Mutating an antibody Fv against a cold-shock protein

The target is a cold-shock protein: MQGTVATYDAATRSGVLLLDDGTELAFPARAFDASGLRLLRLGQRVRVETDGAGEIVRVTLPTMP

The starting Fv, with heavy and light chains each numbered sequentially: VH: EVQLVQSGAEVKKPGSSVKVSCKASGGTLSGHTVSWVRQAPGQGLEWMGGIFSDIGLLNYAQKFQGRVTITADESTSTAYMELSSLRSEDTAVYYCARGGKYELFYLESWGQGTLVTVSS VL: NFMLTQPHSVSESPGKTVTISCTRSSGNIGKHSVYWYQQRPGSAPTTVIYRNKYRPSGVPDRFSGSIDSSSNSASLTISGLKTEDEADYYCQSGDVLKFILVFGGGTKLTVL

Predicted starting complex, target first:
């Protein structure tokens, strides 16, 4: 799934994405931390990875493996 | 297949408070918003506020700011809404609603509603 | 901060098509998803459309949703009307930056 960063809070390392399918998706710190990125910027394109239970496992750049 | 089970109907006097509970059965509140929505007799749906504990989001509609408190206890899968300084116009059915997984605004599952009657 | 305006009531005959509008007073409706709920008397609301156009399982395909950015509005369209469609319908949207949700005033659909 891909989308755009709508909010990012550096203190909590969490935020909200606007996904291409219209989902307003909140992501927890653990999903951001799994990316290895230092921060996310408003308006940045991201890829969201989920497991079979619908848990968000990673929010990262679309080009990263 | 989550069921949101709310506490029973209440009759209150003006000036008092009410606390309505909302327990998730067959599911969890973790990873979901919980919103509280009321409906006065013959009236439309009115959002009161919502909580998303996983990322620390909590907000109230301006109309209820200062009178409403929304909390969640993840260990018991139960959310609460407390409304203080009750007036007769607070007579309504109060619903809890759980959002889709990590979704901010989709109210996917609804409780059965709790009638609160405020009479003087 | 923003309002969603719906017609108070609409009516139409069985087998016909009805469209219920939902107009956003400020901000771009296309930047936030719209949800549609059906409520029958004495019951909690249930979803008929989520994220502008998707149907939950069990909702017939005669229910559809759309967005018109030029009028800053959303629409719920019900084709092949059945008497069981008689209910109140609410649109709902939000504001991501403020974490607020807003319902439209509701529309009473009568199937004559």
């Amino acid at each position: 799934m891909q989308g755009t960063v709508a909010t990012y809070d550096a203190a909590t390392r969490s935020g909200v994405l606007l996904l291409d399918d219209g989902t307003e998706l909140a992501f927890p710190a653990r999903a951001f931390d799994a990316s290895g990125l230092r921060l996310l910027r408003l308006g940045q394109r991201v890829r969201v990875e989920t497991d079979g239970a619908g848990e968000i496992v990673r929010v990262t750049l679309p080009t990263m493996p | 297949e989550v069921q949101l089970v709310q506490s029973g109907a209440e009759v209150k006097k003006p000036g008092s408070s009410v606390k309505v509970s909302c327990k998730a059965s067959g599911g969890t509140l973790s990873g979901h918003t919980v919103s509280w929505v009321r409906q006065a007799p013959g009236q439309g749906l009115e959002w009161m506020g919502g909580i998303f504990s996983d990322i620390g989001l909590l907000n109230y509609a301006q109309k209820f700011q200062g009178r409403v408190t929304i909390t969640a206890d993840e260990s018991t899968s139960t959310a609460y809404m407390e409304l203080s300084s009750l007036r007769s116009e607070d007579t309504a059915v109060y619903y809890c609603a759980r959002g889709g997984k990590y979704e901010l605004f989709y109210l996917e599952s609804w409780g059965q509603g709790t009638l609160v009657t405020v009479s003087s | 901060n923003f309002m969603l305006t719906q017609p108070h009531s609409v009516s139409e005959s069985p087998g016909k098509t009805v469209t219920i509008s939902c107009t956003r007073s400020s901000g771009n409706i296309g930047k936030h998803s719209v949800y549609w709920y059906q409520q029958r008397p004495g019951s909690a609301p249930t979803t008929v459309i989520y994220r502008n156009k998707y149907r939950p399982s069990g909702v017939p395909d005669r229910f559809s949703g759309s967005i018109d950015s030029s009028s800053n509005s959303a629409s719920l369209t019900i084709s092949g009307l059945k008497t069981e469609d008689e209910a109140d319908y609410y649109c709902q949207s939000g504001d991501v930056l403020k974490f607020i949700l807003v319902f439209g005033g509701g529309t009473k659909l009568t199937v004559l």

All structures and binding effects described here are computer predictions, not measurements.

What does heavy F105Y do to the starting design, our first parent? Heavy F105, in CDR-H3, rests against target E24, and the mutation adds a hydroxyl to its ring.

Prediction: The candidate is expected to bind more weakly, and the parent stays. No reliable pose emerges, so the new contacts are unknown. Perhaps a polar tip on this ring is awkward to accommodate.

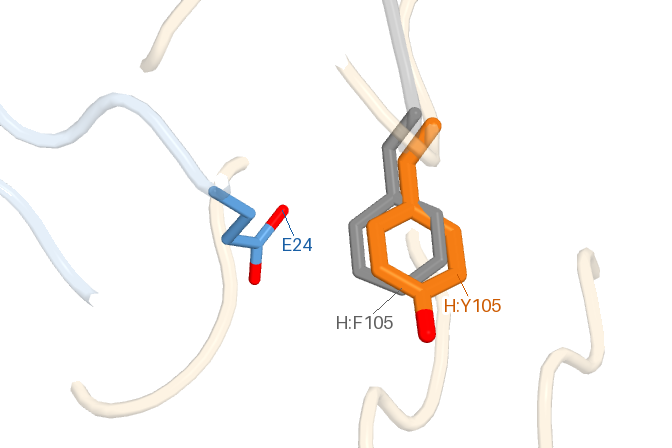
Heavy F105Y beside target E24, with the old side chain gray, the new one orange and the target blue. These views use one predicted model apiece and draw its polar contacts as dashes; the discussion ignores those that don't recur across predictions.

What is the effect of light S33Y? This CDR-L1 serine hydrogen-bonds to the backbone of target G22, while its own backbone bonds to target E24.

Prediction: Computed binding is sharply reduced, and serine is kept. The complex cannot be modelled with confidence. A serine making bonds at such close range probably leaves too little space for an aromatic ring.

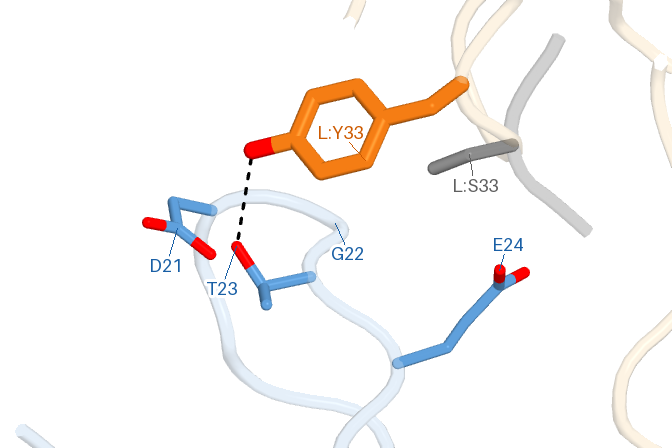
Light S33Y with target D21, G22, T23 and E24.

How does heavy G100P + light L97R fare? Heavy G100 in CDR-H3 has no consistent contact with the target, and light L97 in CDR-L3 only grazes target A6 and T7.

Prediction: Modelled binding is improved, and both mutations pass into the new parent. Light R97 now lies against target T7, while heavy P100 still makes no lasting contact. Arginine's long, polar side chain may suit the threonine better, and proline may stiffen CDR-H3, but their contributions cannot be separated.

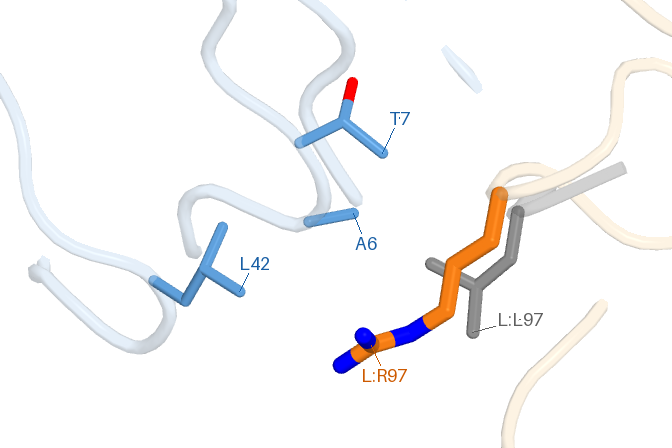
Light L97R with target A6, T7 and L42.

What follows from light R51H? In CDR-L2, this arginine forms a salt bridge with target D21, hydrogen-bonds to that residue's backbone and to target T23, and lies along the stretch from D21 to T23.

Prediction: This is a predicted loss, so arginine stays. Histidine still touches target G22 and T23, but the salt bridge and hydrogen bonds disappear. Being shorter and mostly uncharged, it presumably can neither reach nor complement the aspartate.

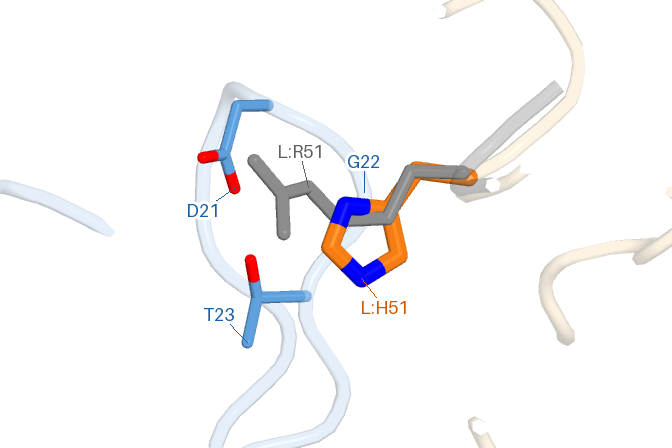
Light R51H with target D21, G22 and T23.

How does heavy Y102Q compare with the parent? This CDR-H3 tyrosine nestles against target L25, A26, P28, E55 and I56. It also hydrogen-bonds to target R30 and E55 and pairs backbone to backbone with target A26.

Prediction: The candidate is predicted to bind far more weakly and is dropped. It has no dependable pose. Glutamine can form hydrogen bonds, but it likely cannot replace a broad ring that covers nonpolar surface while holding a hydroxyl out to charged partners.

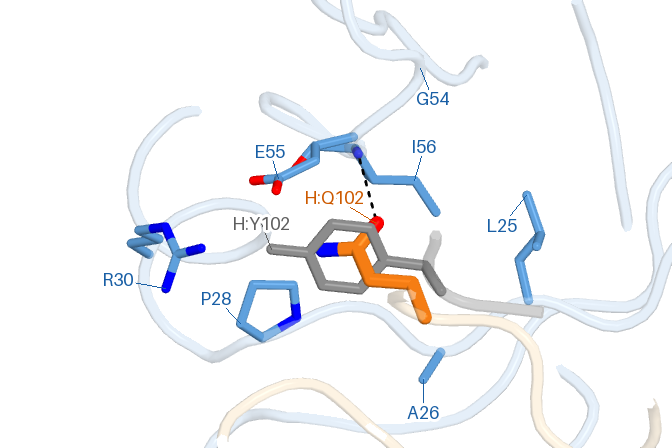
Heavy Y102Q among target L25, A26, P28, R30, G54, E55 and I56.

What about heavy I55V + light R97L? Heavy I55 in CDR-H2 touches target S14 and P28, and light R97, here returned to leucine, touches target T7.

Prediction: The pair is inferior by the score, and neither mutation is kept. Heavy V55 makes a backbone hydrogen bond to target S14 and meets target A26, F27 and P28, while light L97 only brushes target A6 and T7. Elsewhere, heavy D54 gains a salt bridge to target R30 and heavy L104 reaches target A26, but light R51 loses its packing against target D21. The light-chain losses may outweigh the new contacts, though either mutation could be responsible.

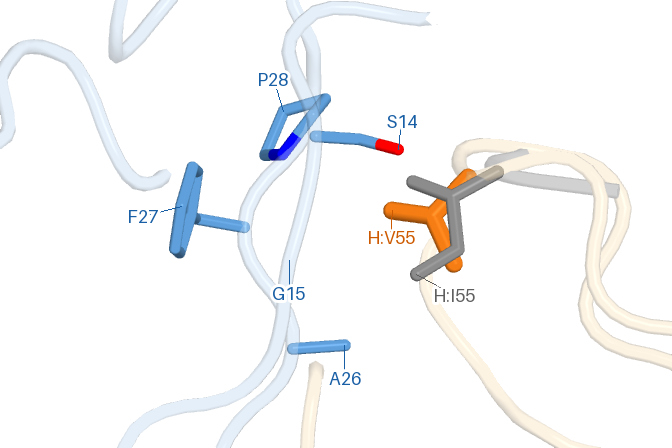
Heavy I55V with target S14, G15, A26, F27 and P28.

What happens when two tyrosines change together, in heavy Y102D + light Y35L? Heavy Y102 covers the patch around target L25 and I56 and bonds to target R30 and E55. Light Y35, in CDR-L1, hydrogen-bonds to target E24.

Prediction: A large loss is predicted, with no trustworthy pose, and the parent stands. Aspartate would put a negative charge near target E55, and leucine has no hydroxyl to offer target E24. Either could plausibly do harm.

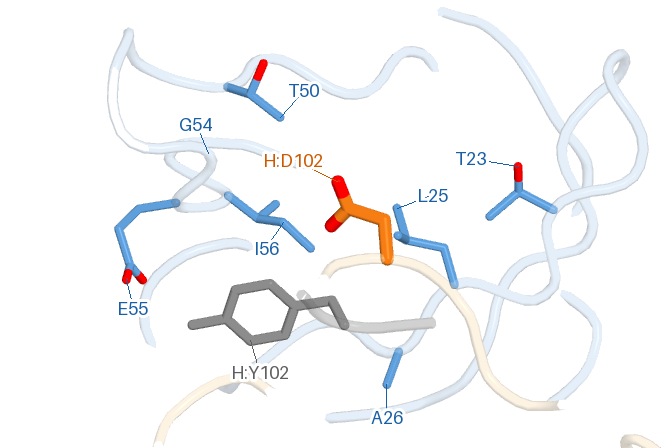
Heavy Y102D, laid onto the earlier design's pose, with target T23, L25, A26, T50, G54, E55 and I56.

How does CDR-H3 respond to heavy Y102I + heavy L104I? Heavy Y102 pairs with the backbone of target A26 alongside its ring contacts. Heavy L104 pairs with the backbone of target E24 and leans on target V16.

Prediction: These mutations are predicted to diminish binding greatly, and both are discarded. The binder's placement is uncertain. Isoleucine branches close to the main chain and might disturb the pairing with the target's strand, although losing the tyrosine ring could be enough by itself.

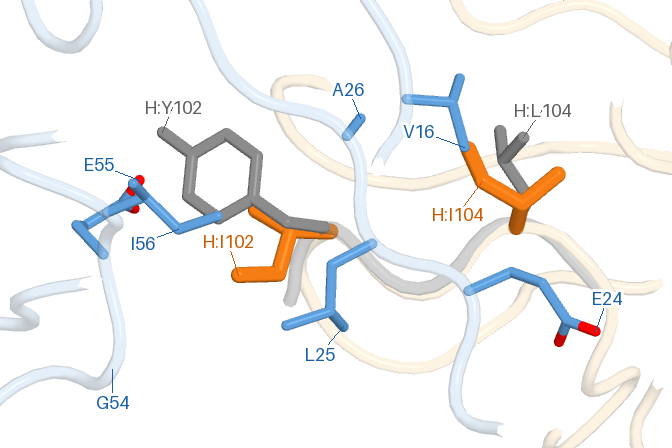
Heavy Y102I + heavy L104I with target V16, E24, L25, A26, G54, E55 and I56.

Where does heavy F52K + light Y54L lead? Heavy F52 in CDR-H2 sits against target A26, and light Y54 in CDR-L2 makes only glancing contact with target D21.

Prediction: Computed binding is much reduced, so the parent is retained. The Fv adopts a different pose, in which heavy K52 just skims target T7 and light L54 has no stable partner. A charged lysine is probably a poor cover for the alanine's methyl group, but the light-chain mutation may share the blame.

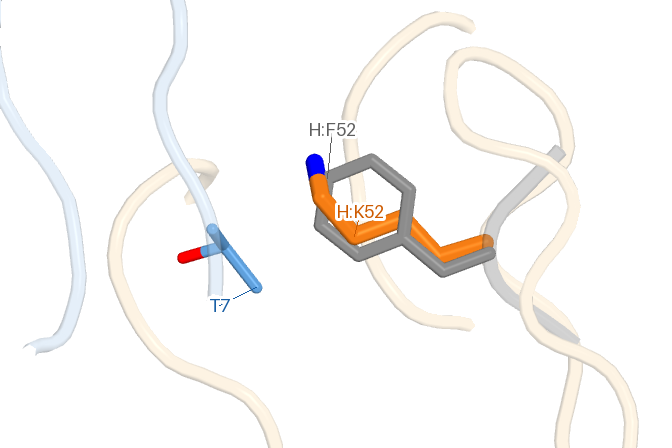
Heavy F52K near target T7, with the old binder laid onto the new pose.

What do you expect of heavy E103Q + light V96I? Heavy E103 in CDR-H3 contacts target T23, and light V96 in CDR-L3 contacts target V16 and E24.

Prediction: This candidate is predicted to bind more tightly and becomes the parent. Heavy Q103 keeps the contact with target T23. Light I96 holds its old partners and extends to target A6 and L18, and heavy L104 picks up target A26. The extra carbon seems to fill out a hydrophobic patch on the target's strands, while the amide removes a negative charge facing an acidic surface. This candidate alone cannot tell us which matters more.

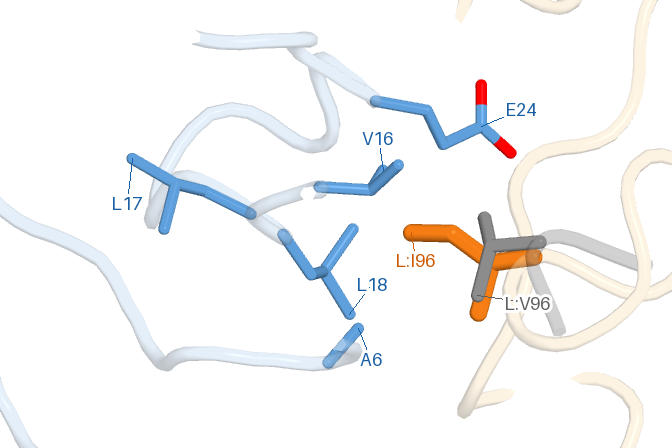
Light V96I with target A6, V16, L17, L18 and E24.

How does this parent take heavy F105Y + light Y35N? Both old residues engage target E24, the phenylalanine by packing and the tyrosine through a hydrogen bond.

Prediction: Modelled binding is reduced, and the pair is set aside. Heavy Y105 still rests on target E24, but light N35 has no steady contact. Light S33 gains a bond to target E24 and loses the one to target G22, heavy L104 loses its backbone bond to target E24, and light R51 stops packing against target D21. Asparagine is probably too short to reach the glutamate, though heavy F105Y is also unfavorable alone.

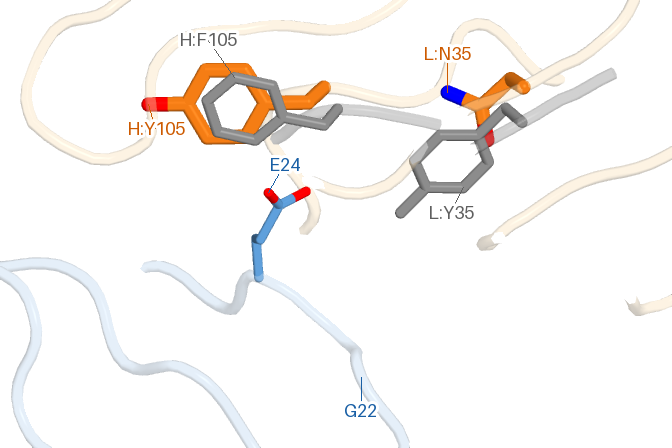
Heavy F105Y + light Y35N with target G22 and E24.

What comes of heavy T33A? This CDR-H1 threonine makes no persistent contact with the target, and alanine trims away its hydroxyl and a methyl group.

Prediction: The mutation is predicted to boost binding and is carried forward. Alanine has no persistent contact either, so the contacts do not explain the gain. A smaller side chain might let neighboring loops settle more comfortably.

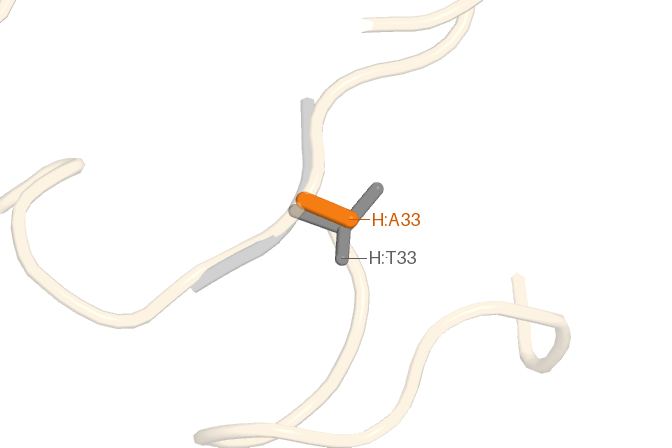
Heavy T33A, with no target residue near enough to be drawn.

What if heavy Q103E restores the original glutamate? Heavy Q103 lies against target T23, and glutamine and glutamate are nearly identical in shape.

Prediction: The predicted loss is large, so glutamine stays. Heavy E103 still touches target T23, and there is new packing of heavy K101 on target E55 and heavy Y102 on target A26. However, light R51 loses its bond to the backbone of target D21, and light R97 leaves target T7. Repulsion from the target's acidic residues, such as E24, is a likely cause. Because this mutation comes alone, it suggests that glutamine contributes to the earlier paired gain.

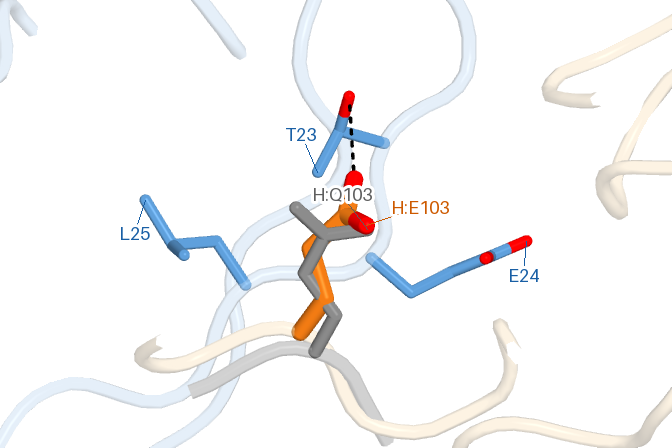
Heavy Q103E with target T23, E24 and L25.

What should we make of heavy F52R + light S33A? Heavy F52 covers target A26, and light S33 hydrogen-bonds to target G22 and E24.

Prediction: This pair is predicted to bind much more weakly, and the parent remains. No convincing pose is found. Alanine lacks the hydroxyl that bonds to the backbone of target G22, and arginine, like lysine before it, brings charge to a nonpolar contact. Either change could explain the result.

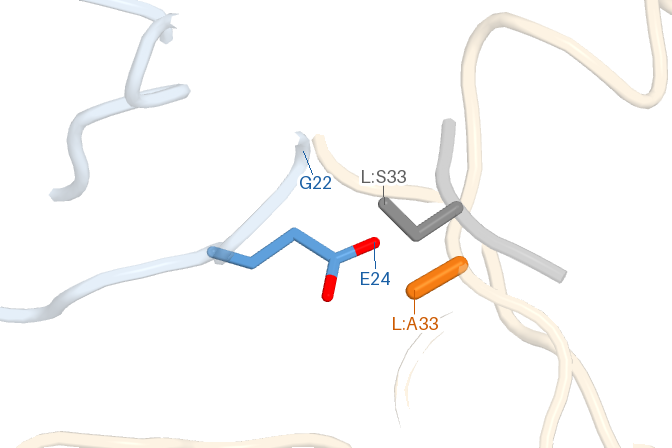
Light S33A with target G22 and E24.

Which way does heavy F105K + light R97L go? Heavy F105 lies along target E24, and light R97 rests on target T7.

Prediction: Predicted binding is greatly reduced, and neither mutation survives. Heavy K105 forms a salt bridge with target E24, but that glutamate loses its hydrogen bonds to light Y35 and the backbone of heavy L104. Heavy L104 also leaves target V16, and light L97 merely grazes target A6 and T7. The new ion pair may come at the expense of the surrounding network, although the loss of light R97 could matter too.

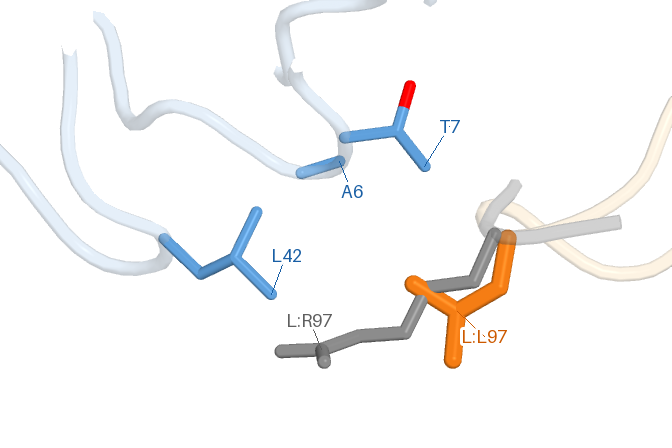
Light R97L with target A6, T7 and L42.

How does heavy Q103E + light R97I turn out? In the parent, heavy Q103 meets target T23 and light R97 meets target T7.

Prediction: The candidate is far inferior by the score and goes no further. Both new residues keep those partners, and heavy I55 adds a contact with target A26. Nothing in these contacts accounts for the loss, which may again reflect the charge at heavy position 103. The effect of light I97 by itself remains unknown.

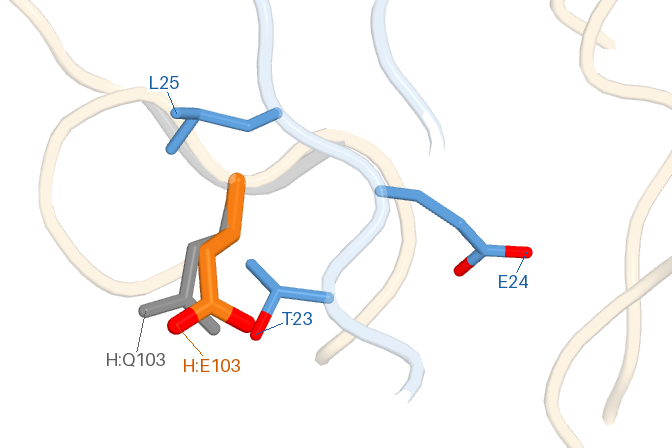
Heavy Q103E beside target T23, E24 and L25.

What results from heavy I55P + heavy Y102L? Heavy I55 touches target S14 and P28. Heavy Y102 sits against target L25, E55 and I56 and hydrogen-bonds to target A26, R30 and E55.

Prediction: The mutations bring a large predicted loss and are rejected. Heavy L102 keeps target L25, I56 and the backbone bond to A26, but loses target R30 and E55. Heavy P55 meets target S14, A26 and F27, and heavy D54 gains a salt bridge to target R30. The missing ring and hydroxyl are a plausible cause, though proline may also strain CDR-H2.

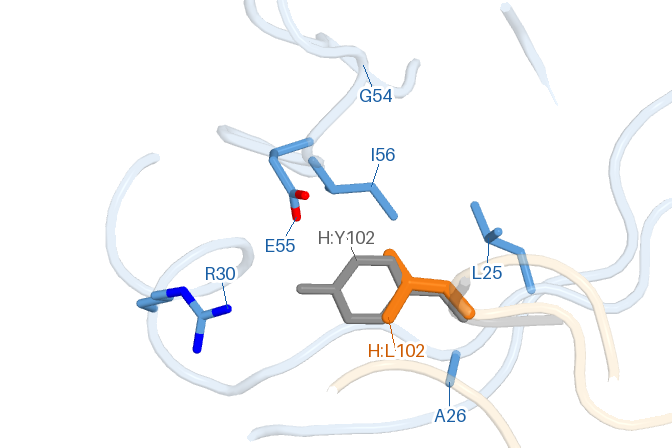
Heavy Y102L with target L25, A26, R30, G54, E55 and I56.

The best design carries heavy T33A + heavy G100P + heavy E103Q + light V96I + light L97R. It is predicted to bind far more tightly than the start, with a confidently modelled interface. Its sequence is: VH: EVQLVQSGAEVKKPGSSVKVSCKASGGTLSGHAVSWVRQAPGQGLEWMGGIFSDIGLLNYAQKFQGRVTITADESTSTAYMELSSLRSEDTAVYYCARGPKYQLFYLESWGQGTLVTVSS VL: NFMLTQPHSVSESPGKTVTISCTRSSGNIGKHSVYWYQQRPGSAPTTVIYRNKYRPSGVPDRFSGSIDSSSNSASLTISGLKTEDEADYYCQSGDIRKFILVFGGGTKLTVL

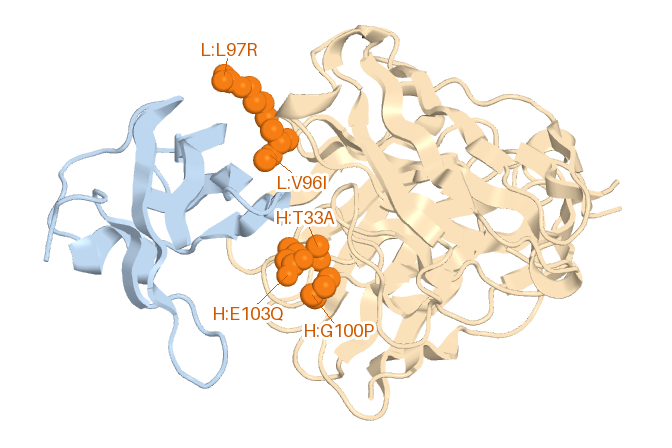
The final complex, with the target pale blue, the binder pale orange and the mutated side chains as orange spheres.

What, then, does this target want? The predictions favor a CDR-H3 that pairs with the target's strand at E24 and A26 through the backbones of heavy L104 and Y102. Heavy position 102 calls for tyrosine, whose ring covers target L25 and I56 while its hydroxyl reaches charged partners. Around it, the models favor nonpolar side chains at heavy F52, I55, L104 and F105 and at light I96.

The target's acidic residues are met by positive charges and hydrogen-bond donors: light R51 at target D21, heavy K101 at target E55, and light Y35 and the small light S33 at target E24. Neutral glutamine is preferred at heavy 103 and alanine at heavy 33, while heavy P100 and light R97 are favored as a pair. The predictions argue against glutamate at heavy 103, a bulky ring at light 33, any tested replacement of heavy Y102 and, less certainly, positive charge at heavy 52 or 105.